# Designing a nanobody against a transposase helix-turn-helix protein

Our target was a bacterial protein, the transposase putative helix-turn-helix domain-containing protein.

Target sequence: MLKFSYKFRLYPNKTHLQKLESTLELSRELYNSALLHRISAWQKARYHVTYTEQANSLVEVKQVRPEFEEVHSQVLQDVLRRLDKNFRAFFRRLGNGEKPGFPRFKGRNWYKSFCYPQSGWQFLGDRKIQISKIGIIRVKVLVSMLLG

Starting nanobody, numbered sequentially along the chain: QVQLVETGGGLVQTGGSLRLSCKASGRTSIIAFVGWFRQAPGKERDFVAKIAWSGGSTTYADSVKGRFTISRDNASNMVYLLMNNLKPEDTAVYYCAATDIFFLGTESPEDYHYWGQGTQVTVSS

The two are predicted to dock like this:
């Protein structure tokens, strides 16, 4: 099966920009807090917190910090999945005798993307994309490529 | 970094009341819970009360239920502990503390990552 990738330039209005920036900031803070959670659990009890445990906590996270309701749930899940992948890579390198590189907290300049991995977006045609919690944004295709 | 500053401690007679205040500043976007702890001379820090940052969930130690009320002012990033019907055994240094987002529902001081410097409450006979 052939896979294709398309790169678009977004043309957001002021309201779109505010929501995009808020989504990035909330995603970064969630990532850093999830990292702290794993570090603390290991230091205190030698316990390896799992992706599933952290993802299941998102219901309660939204209750104590309602701002996270303004981010699509699969975007938040992807934040936690990125952290999990970084830990899996760290342990793989450690087990292979490689320089392991422990996962790091992310400053604002090091967290610049978020992902709708399955749902929450729809291409509307007419050079517009609908993005859940953000809005309908005009786009222009820049690049298409075959991924294999 | 989160900074927490307590005010409102002092000397009060048995049966009296005090209201402690905790001002949170800095990266308050990462706070899940704010709690109050107290440490009497020669004892460990004991849990007193906690409140979810949203304000919707409160928990109290059995020794203070019905006498103490924890509350939050959403607009000012202030958390309050209203202490009524104070007893000599309430004498302690009171600490405000906060958890990071993923530390939900804990009453253990080891799970609180940010601490104030404490305020003395003395209840005289």
């Amino acid at each position: 099966m052939l896979k294709f990738s398309y790169k678009f330039r977004l043309y957001p209005n002021k309201t779109h920009l505010q929501k995009l920036e808020s989504t990035l900031e909330l995603s970064r803070e969630l990532y850093n807090s999830a990292l702290l959670h794993r570090i603390s659990a290991w230091q205190k009890a030698r316990y390896h917190v799992t992706y599933t445990e952290q993802a299941n906590s998102l219901v309660e996270v939204k209750q104590v910090r309602p701002e996270f309701e303004e981010v699509h749930s699969q975007v938040l899940q992807d934040v936690l999945r990125r952290l999990d992948k970084n830990f899996r890579a760290f342990f793989r390198r450690l087990g292979n005798g490689e320089k392991p590189g422990f996962p790091r907290f992310k400053g604002r300049n090091w967290y610049k993307s978020f992902c709708y991995p399955q749902s929450g977006w729809q291409f509307l045609g007419d050079r517009k994309i609908q993005i859940s919690k953000i809005g309908i944004i005009r786009v222009k295709v820049l690049v298409s490529m075959l991924l294999g | 970094q989160v900074q927490l500053v307590e005010t409102g401690g002092g000397l009060v007679q048995t049966g009296g009341s005090l209201r402690l205040s905790c001002k949170a500043s800095g990266r308050t976007s990462i706070i899940a819970f704010v709690g109050w702890f107290r440490q009497a001379p020669g004892k460990e820090r004991d849990f007193v009360a906690k409140i979810a940052w949203s304000g919707g969930s409160t928990t109290y130690a059995d020794s203070v239920k019905g006498r103490f009320t924890i509350s939050r002012d959403n607009a000012s990033n202030m958390v309050y502990l209203l202490m009524n019907n104070l007893k000599p055994e309430d004498t302690a240094v009171y600490y405000c503390a906060a958890t990071d987002i993923f530390f939900l529902g804990t009453e253990s001081p080891e799970d609180y990552h940010y601490w104030g410097q404490g305020t003395q409450v003395t209840v005289s006979s």

Every structure and binding effect you will meet here was computed, and none was measured.

## Trial 1: L104I

We began with L104I in the binder's CDR3 loop, where Leu104 lay against the target's Glu60. Predicted binding to the target was reduced, so the starting design remained the incumbent, our best so far. Isoleucine kept Glu60 and reached Val61, but the binder's Phe102 lost touch with the target's Leu80. Branching closer to the backbone may have nudged the loop out of place.

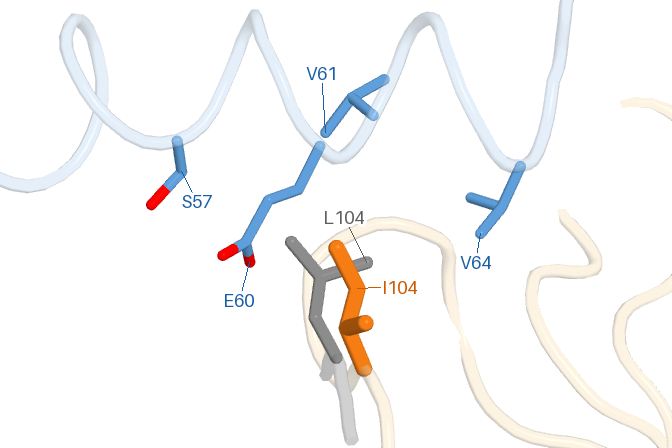
L104I beside the target's Ser57, Glu60, Val61 and Val64, with the old side chain gray, the new one orange and target residues blue. In every panel, a dashed line is a polar contact in that particular model; only those that persist from model to model count as bonds in the text.

## Trial 2: F102A

Next came F102A. This CDR3 phenylalanine sat among the target's Leu30, Ser33, Ala34, His37, Gln54, Ser57, Val61 and Leu80. Judged against the incumbent, the variant's predicted hold was far looser. No reliable binding pose emerged, presumably because a lone methyl group left this partly hydrophobic pocket empty.

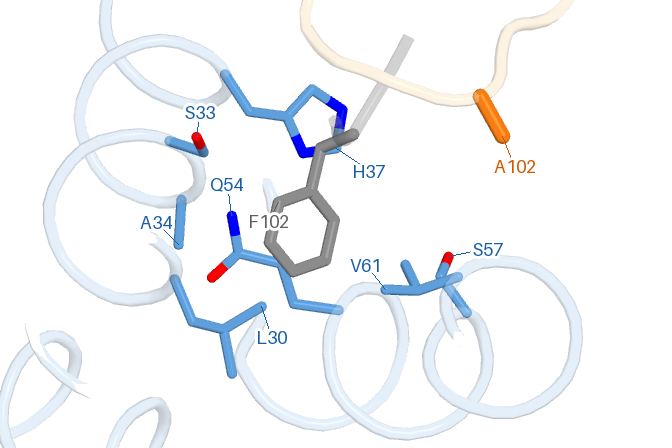
F102A laid onto the earlier pose, among target residues including Leu30, Ala34, His37 and Val61.

## Trial 3: W53Y

W53Y took us to CDR2, where Trp53 rested on the target's Arg65. With this mutation, the binder was predicted to hold about as firmly, and the incumbent stayed. Tyrosine also lay against Arg65, so either aromatic face seemed adequate. Elsewhere, the binder's Leu104 picked up the target's Val64, while its Ser54 lost a hydrogen bond to the backbone of the target's Gln63.

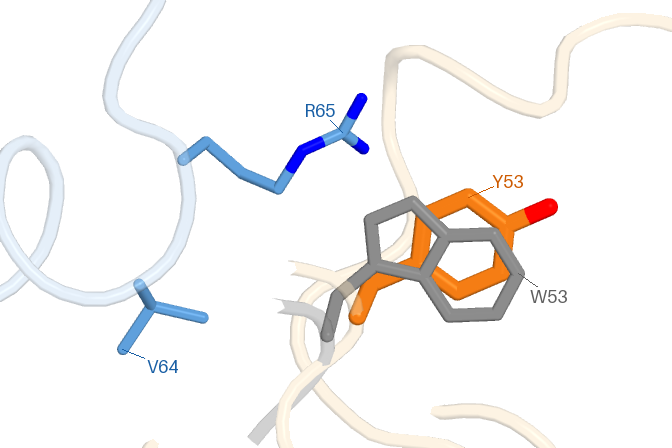
W53Y next to the target's Val64 and Arg65.

## Trial 4: I101T + H113R

Here we had a pair in CDR3, I101T + H113R. Ile101 touched the target's Ser33, Val61 and Phe68, and His113 touched its Leu36. Predicted binding fell sharply, and the complex could not be modelled with confidence. Threonine may have been too small and polar, or arginine unwelcome beside a leucine; we could not separate the two.

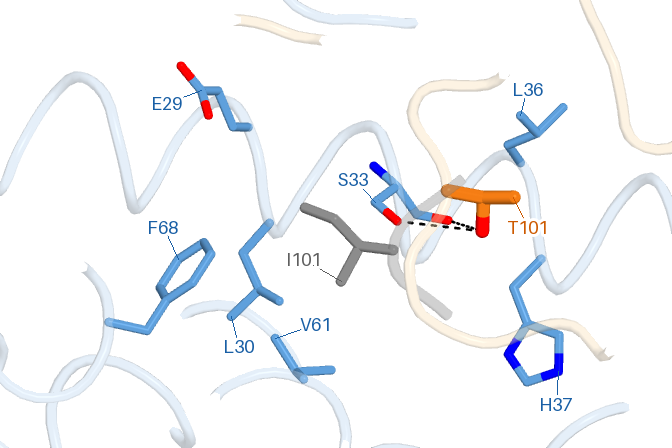
I101T among target residues including Ser33, Val61 and Phe68.

## Trial 5: T28N

Over in CDR1 came T28N. Thr28 was linked to the target's Arg65 by a backbone hydrogen bond. Against the incumbent, the modelled hold was looser.

Asn28 only grazed the target's Arg28 and Glu29. The binder's Ile30 gained contacts with the target's Leu30 and Ser33, but its Ile31, Phe33 and Ser54 lost their links to Arg65, Val64 and Gln63, respectively. Threonine had probably helped shape the loop, which is how a side chain can matter to a backbone bond.

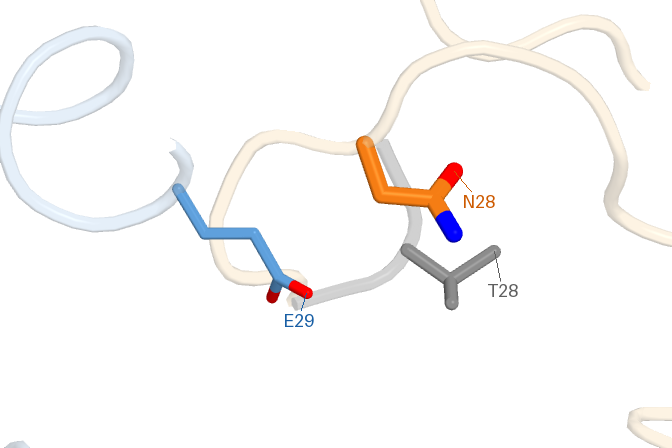
T28N near the target's Glu29, with the old binder laid onto the new pose.

## Trial 6: D111L

Now consider D111L, in CDR3, where Asp111 formed a salt bridge with the target's Lys44. With leucine there, the binder was predicted to hold much less firmly, and it found no dependable pose. Leucine cannot pair with a lysine's charge, so losing that attraction was a likely cause.

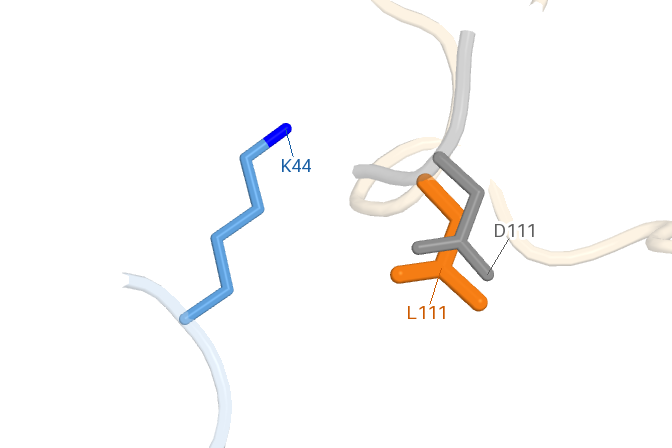
D111L beside the target's Lys44.

## Trial 7: L104P

L104P returned us to the leucine resting on the target's Glu60. Computed binding was reduced. Proline made no lasting contact, the binder's Phe102 left the target's Leu80, and its Ser54 lost the hydrogen bonds to Gln63 and Val64. The short, rigid ring may have both removed packing and disturbed the loop.

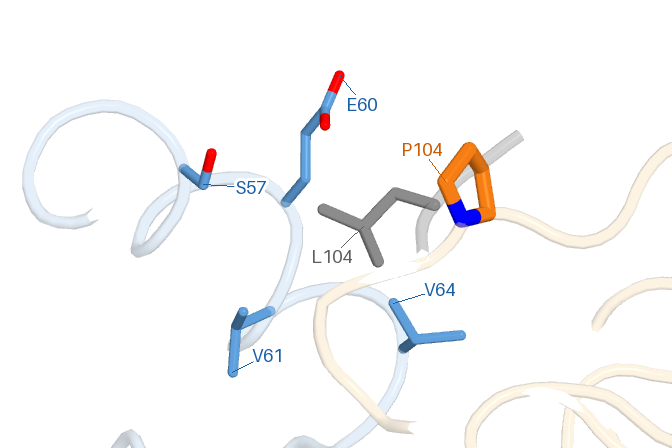
L104P near the target's Ser57, Glu60, Val61 and Val64.

## Trial 8: S57G + H113D

Then came S57G + H113D. The binder's Ser57, in CDR2, had no stable contact with the target, while His113 leaned on the target's Leu36. Compared with the incumbent, the predicted hold was far looser, with no trustworthy pose. Glycine might have made CDR2 too flexible, or aspartate's charge might have suited Leu36 poorly. Neither was tested alone.

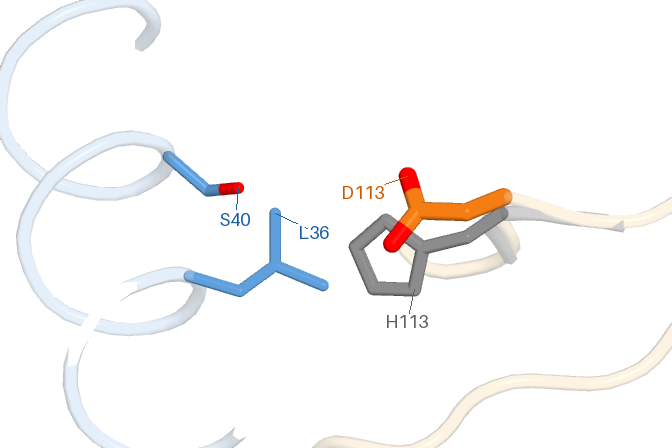
H113D laid onto the earlier pose, near the target's Leu36 and Ser40.

## Trial 9: L104T

L104T offered a smaller, polar side chain where leucine met the target's Glu60. With it, the modelled binder held less firmly. Threonine still touched Glu60, so the contacts did not explain the drop. Taking isoleucine, proline and threonine together, we might infer that this spot preferred leucine's shape, with its branch farther from the backbone.

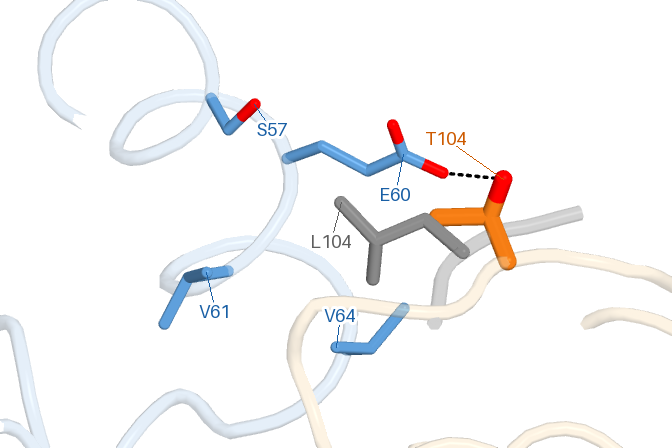
L104T near the target's Ser57, Glu60, Val61 and Val64.

## Trial 10: I31D + I101F

I31D + I101F changed two loops. In CDR1, Ile31 made a backbone hydrogen bond to the target's Arg65; in CDR3, Ile101 nestled against its Ser33, Val61 and Phe68. Predicted binding was greatly reduced, and no pose was convincing. You might have expected aspartate to suit a nearby arginine, but it could have unsettled CDR1, or phenylalanine could have crowded its site. Either mutation may have been responsible.

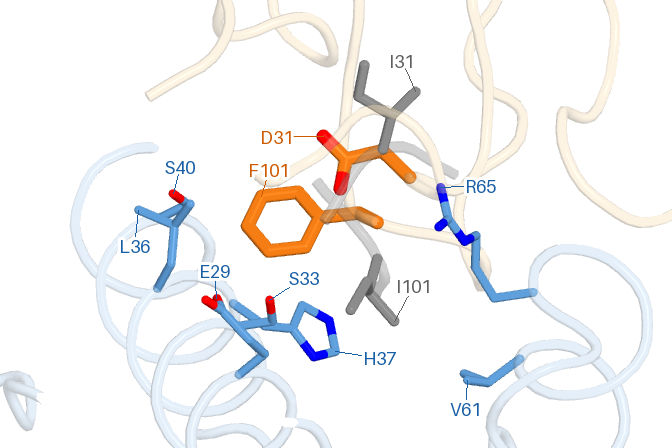
I31D + I101F laid onto the earlier pose, with target residues including Ser33, Val61 and Arg65.

## Trial 11: R27D + S108G

Next was R27D + S108G. Arg27, in CDR1, formed a salt bridge with the target's Glu29, while also sitting near the like charge of its Arg28. Ser108, in CDR3, had no regular contact. Beside the incumbent's, this variant's computed hold was much looser, and its placement was uncertain. Reversing the charge would have set aspartate against Glu29, a plausible penalty, although glycine could also have destabilized CDR3.

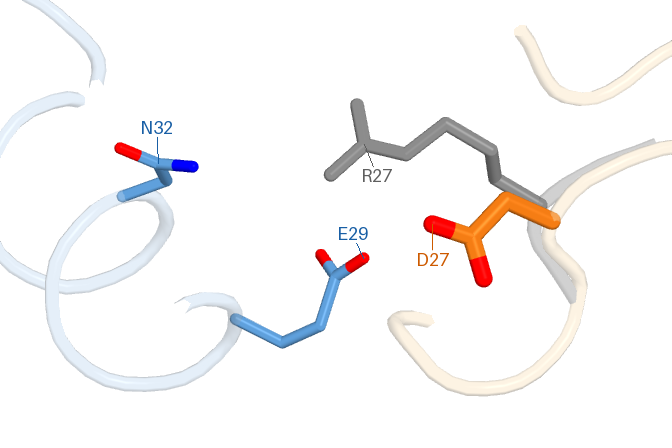
R27D laid onto the earlier pose, beside the target's Glu29 and Asn32.

## Trial 12: D111E

D111E lengthened the acidic side chain paired with the target's Lys44. With glutamate, the binder was predicted to hold about as firmly, so the incumbent was still our starting design. The salt bridge survived. Put that beside the leucine result, and charge appeared to matter more here than exact length.

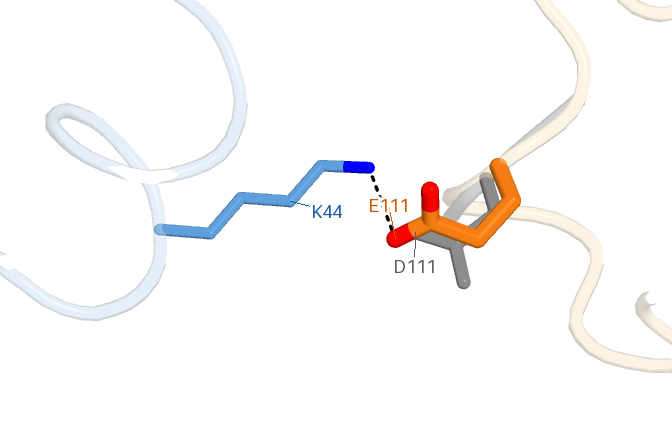
D111E beside the target's Lys44.

## Trial 13: F33Y + A52S

F33Y + A52S added a hydroxyl group to each of two binder residues, Phe33 in CDR1 and Ala52 in CDR2, both of which touched the target's Val64. Predicted binding improved, and this became the incumbent.

Both new side chains stayed against Val64, and Tyr33 also hydrogen-bonded to the target's Glu60. Gaining a polar partner without giving up packing was a reasonable explanation, though we could not divide the credit between the mutations.

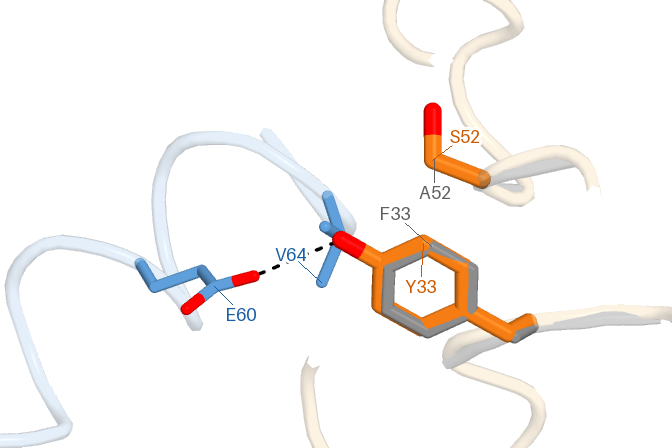
F33Y + A52S beside the target's Glu60 and Val64.

## Trial 14: Y33N + E110Q

On that new background came Y33N + E110Q. Tyr33 engaged the target's Glu60 and Val64, and Glu110, in CDR3, lay against its Lys44 with a backbone hydrogen bond. Judged against the incumbent, the predicted hold was looser, and the pair was dropped.

Asn33 had no persistent contact, and Gln110 touched Lys44 without the hydrogen bond. The binder's Ile101 and Phe102 also lost backbone bonds to the target's Ser33. Asparagine's short reach, the lost negative charge, or both could have contributed.

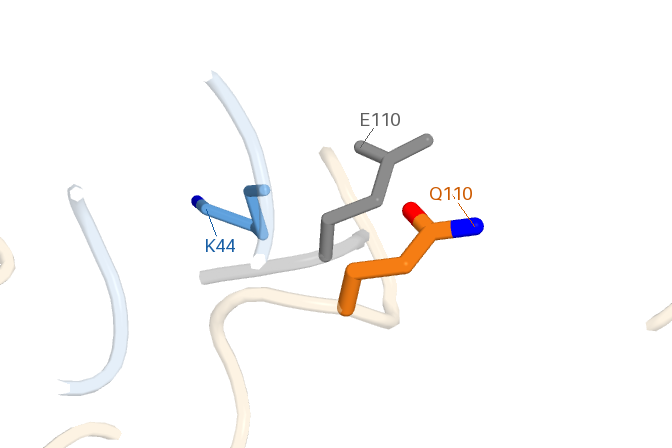
E110Q beside the target's Lys44.

## Trial 15: F102L

F102L brought us back to the pocket. In the incumbent, Phe102 touched the target's Leu30, Ser33, Ala34, His37, Gln54, Ser57 and Leu80, and made a backbone hydrogen bond to Ser33. With leucine, the binder was predicted to hold more firmly, and we had a new incumbent.

Leu102 kept that bond and the packing on Leu30, Ser33 and Ala34. Notice that it touched less of the target, so the contacts alone did not account for the gain. Recalling alanine, we might infer that the pocket needed hydrophobic bulk but accommodated leucine more comfortably than a rigid ring.

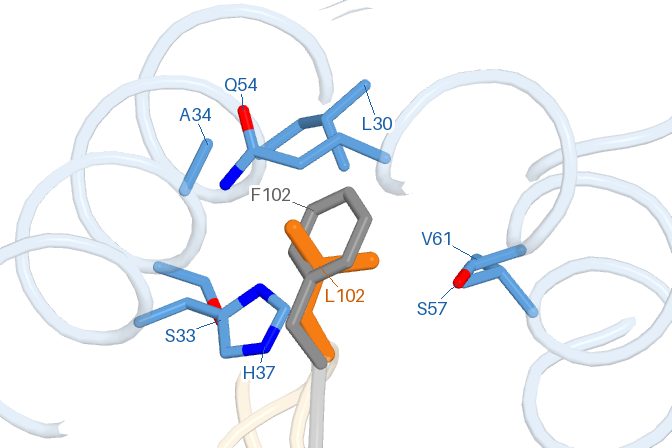
F102L among target residues including Leu30, Ser33, Ala34 and His37.

## Trial 16: Y33N

Y33N then appeared alone, replacing the tyrosine that bonded to the target's Glu60 and covered its Val64. Computed binding dropped steeply, so tyrosine stayed. Asn33 again made no sustained contact, and this time no second mutation clouded the result. A polar group apparently needed the ring's reach and packing surface to be useful here.

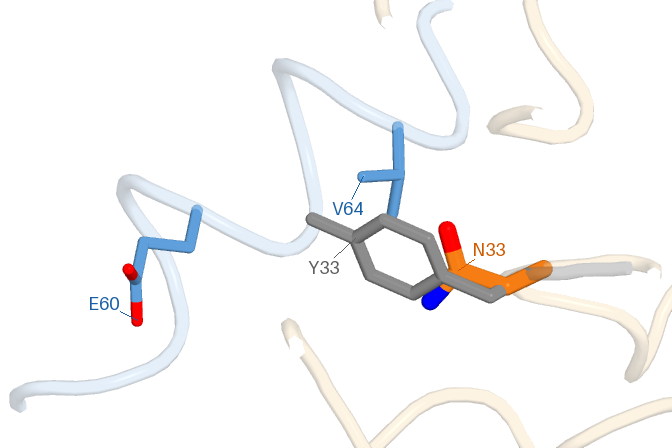
Y33N near the target's Glu60 and Val64.

## Trial 17: H113Q

H113Q changed the CDR3 histidine lying against the target's Leu36. Against the incumbent, the predicted hold was firmer, and this variant took over.

Gln113 only brushed Leu36, and the binder's Glu110 stopped packing against the target's Lys44, so the contacts offered no clear reason. Perhaps a neutral, flexible side chain let the loop settle more easily. Arginine and aspartate here had both been in far weaker-ranked variants, but each with a second mutation.

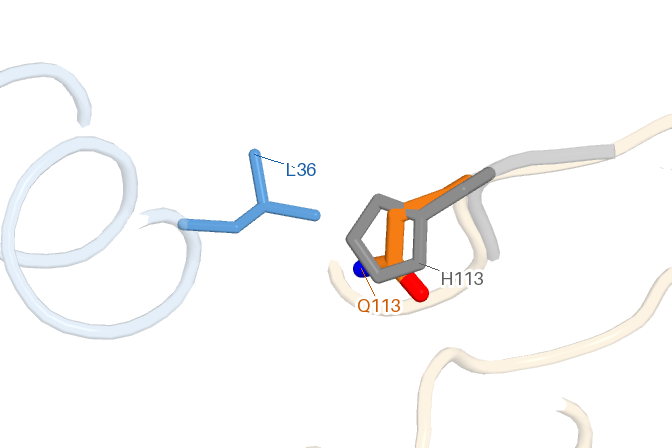
H113Q beside the target's Leu36.

## The overall best

That variant was the overall best, carrying F33Y + A52S + F102L + H113Q. It was predicted to bind far better than the starting design, with a confidently modelled interface.

Final sequence: QVQLVETGGGLVQTGGSLRLSCKASGRTSIIAYVGWFRQAPGKERDFVAKISWSGGSTTYADSVKGRFTISRDNASNMVYLLMNNLKPEDTAVYYCAATDILFLGTESPEDYQYWGQGTQVTVSS

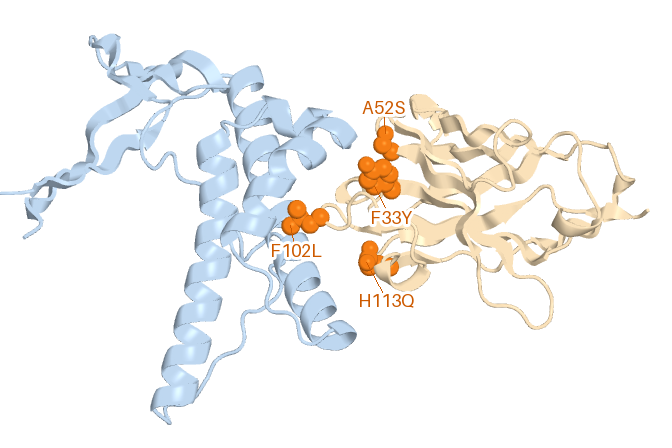
The whole final complex, with the target pale blue, the binder pale orange and the side chains that differ from the start as orange spheres.

## What this target wants from a binder

So what did the predictions favor? Against the target's helices, they favored a hydrophobic CDR3 stretch from Ile101 to Leu104, with backbone bonds to the target's Ser33. Binder position 102 did best with leucine, against Leu30, Ala34 and His37, and position 104 preferred leucine beside Glu60. The binder's Asp100 and Phe103, never varied, added contacts around the target's Leu36.

Around the target's Val64 and Arg65, they favored tyrosine at binder position 33, reaching Glu60 and introduced with Ser52, along with an aromatic at 53 and threonine at 28. The binder's Arg27 stayed paired with the target's Glu29, and neutral glutamine suited position 113. Either acid served at 111, although the salt bridge to Lys44 was not evident in the final model.

The predictions argued against shrinking binder position 102 to alanine, putting asparagine at 28 or 33, trading the acid at 111 for leucine, or using isoleucine, proline or threonine at 104. They also counselled caution about replacing Ile31 or Ile101, reversing the charge at 27, placing a charge at 113 or putting glycine at 57 or 108, though those changes came only in pairs.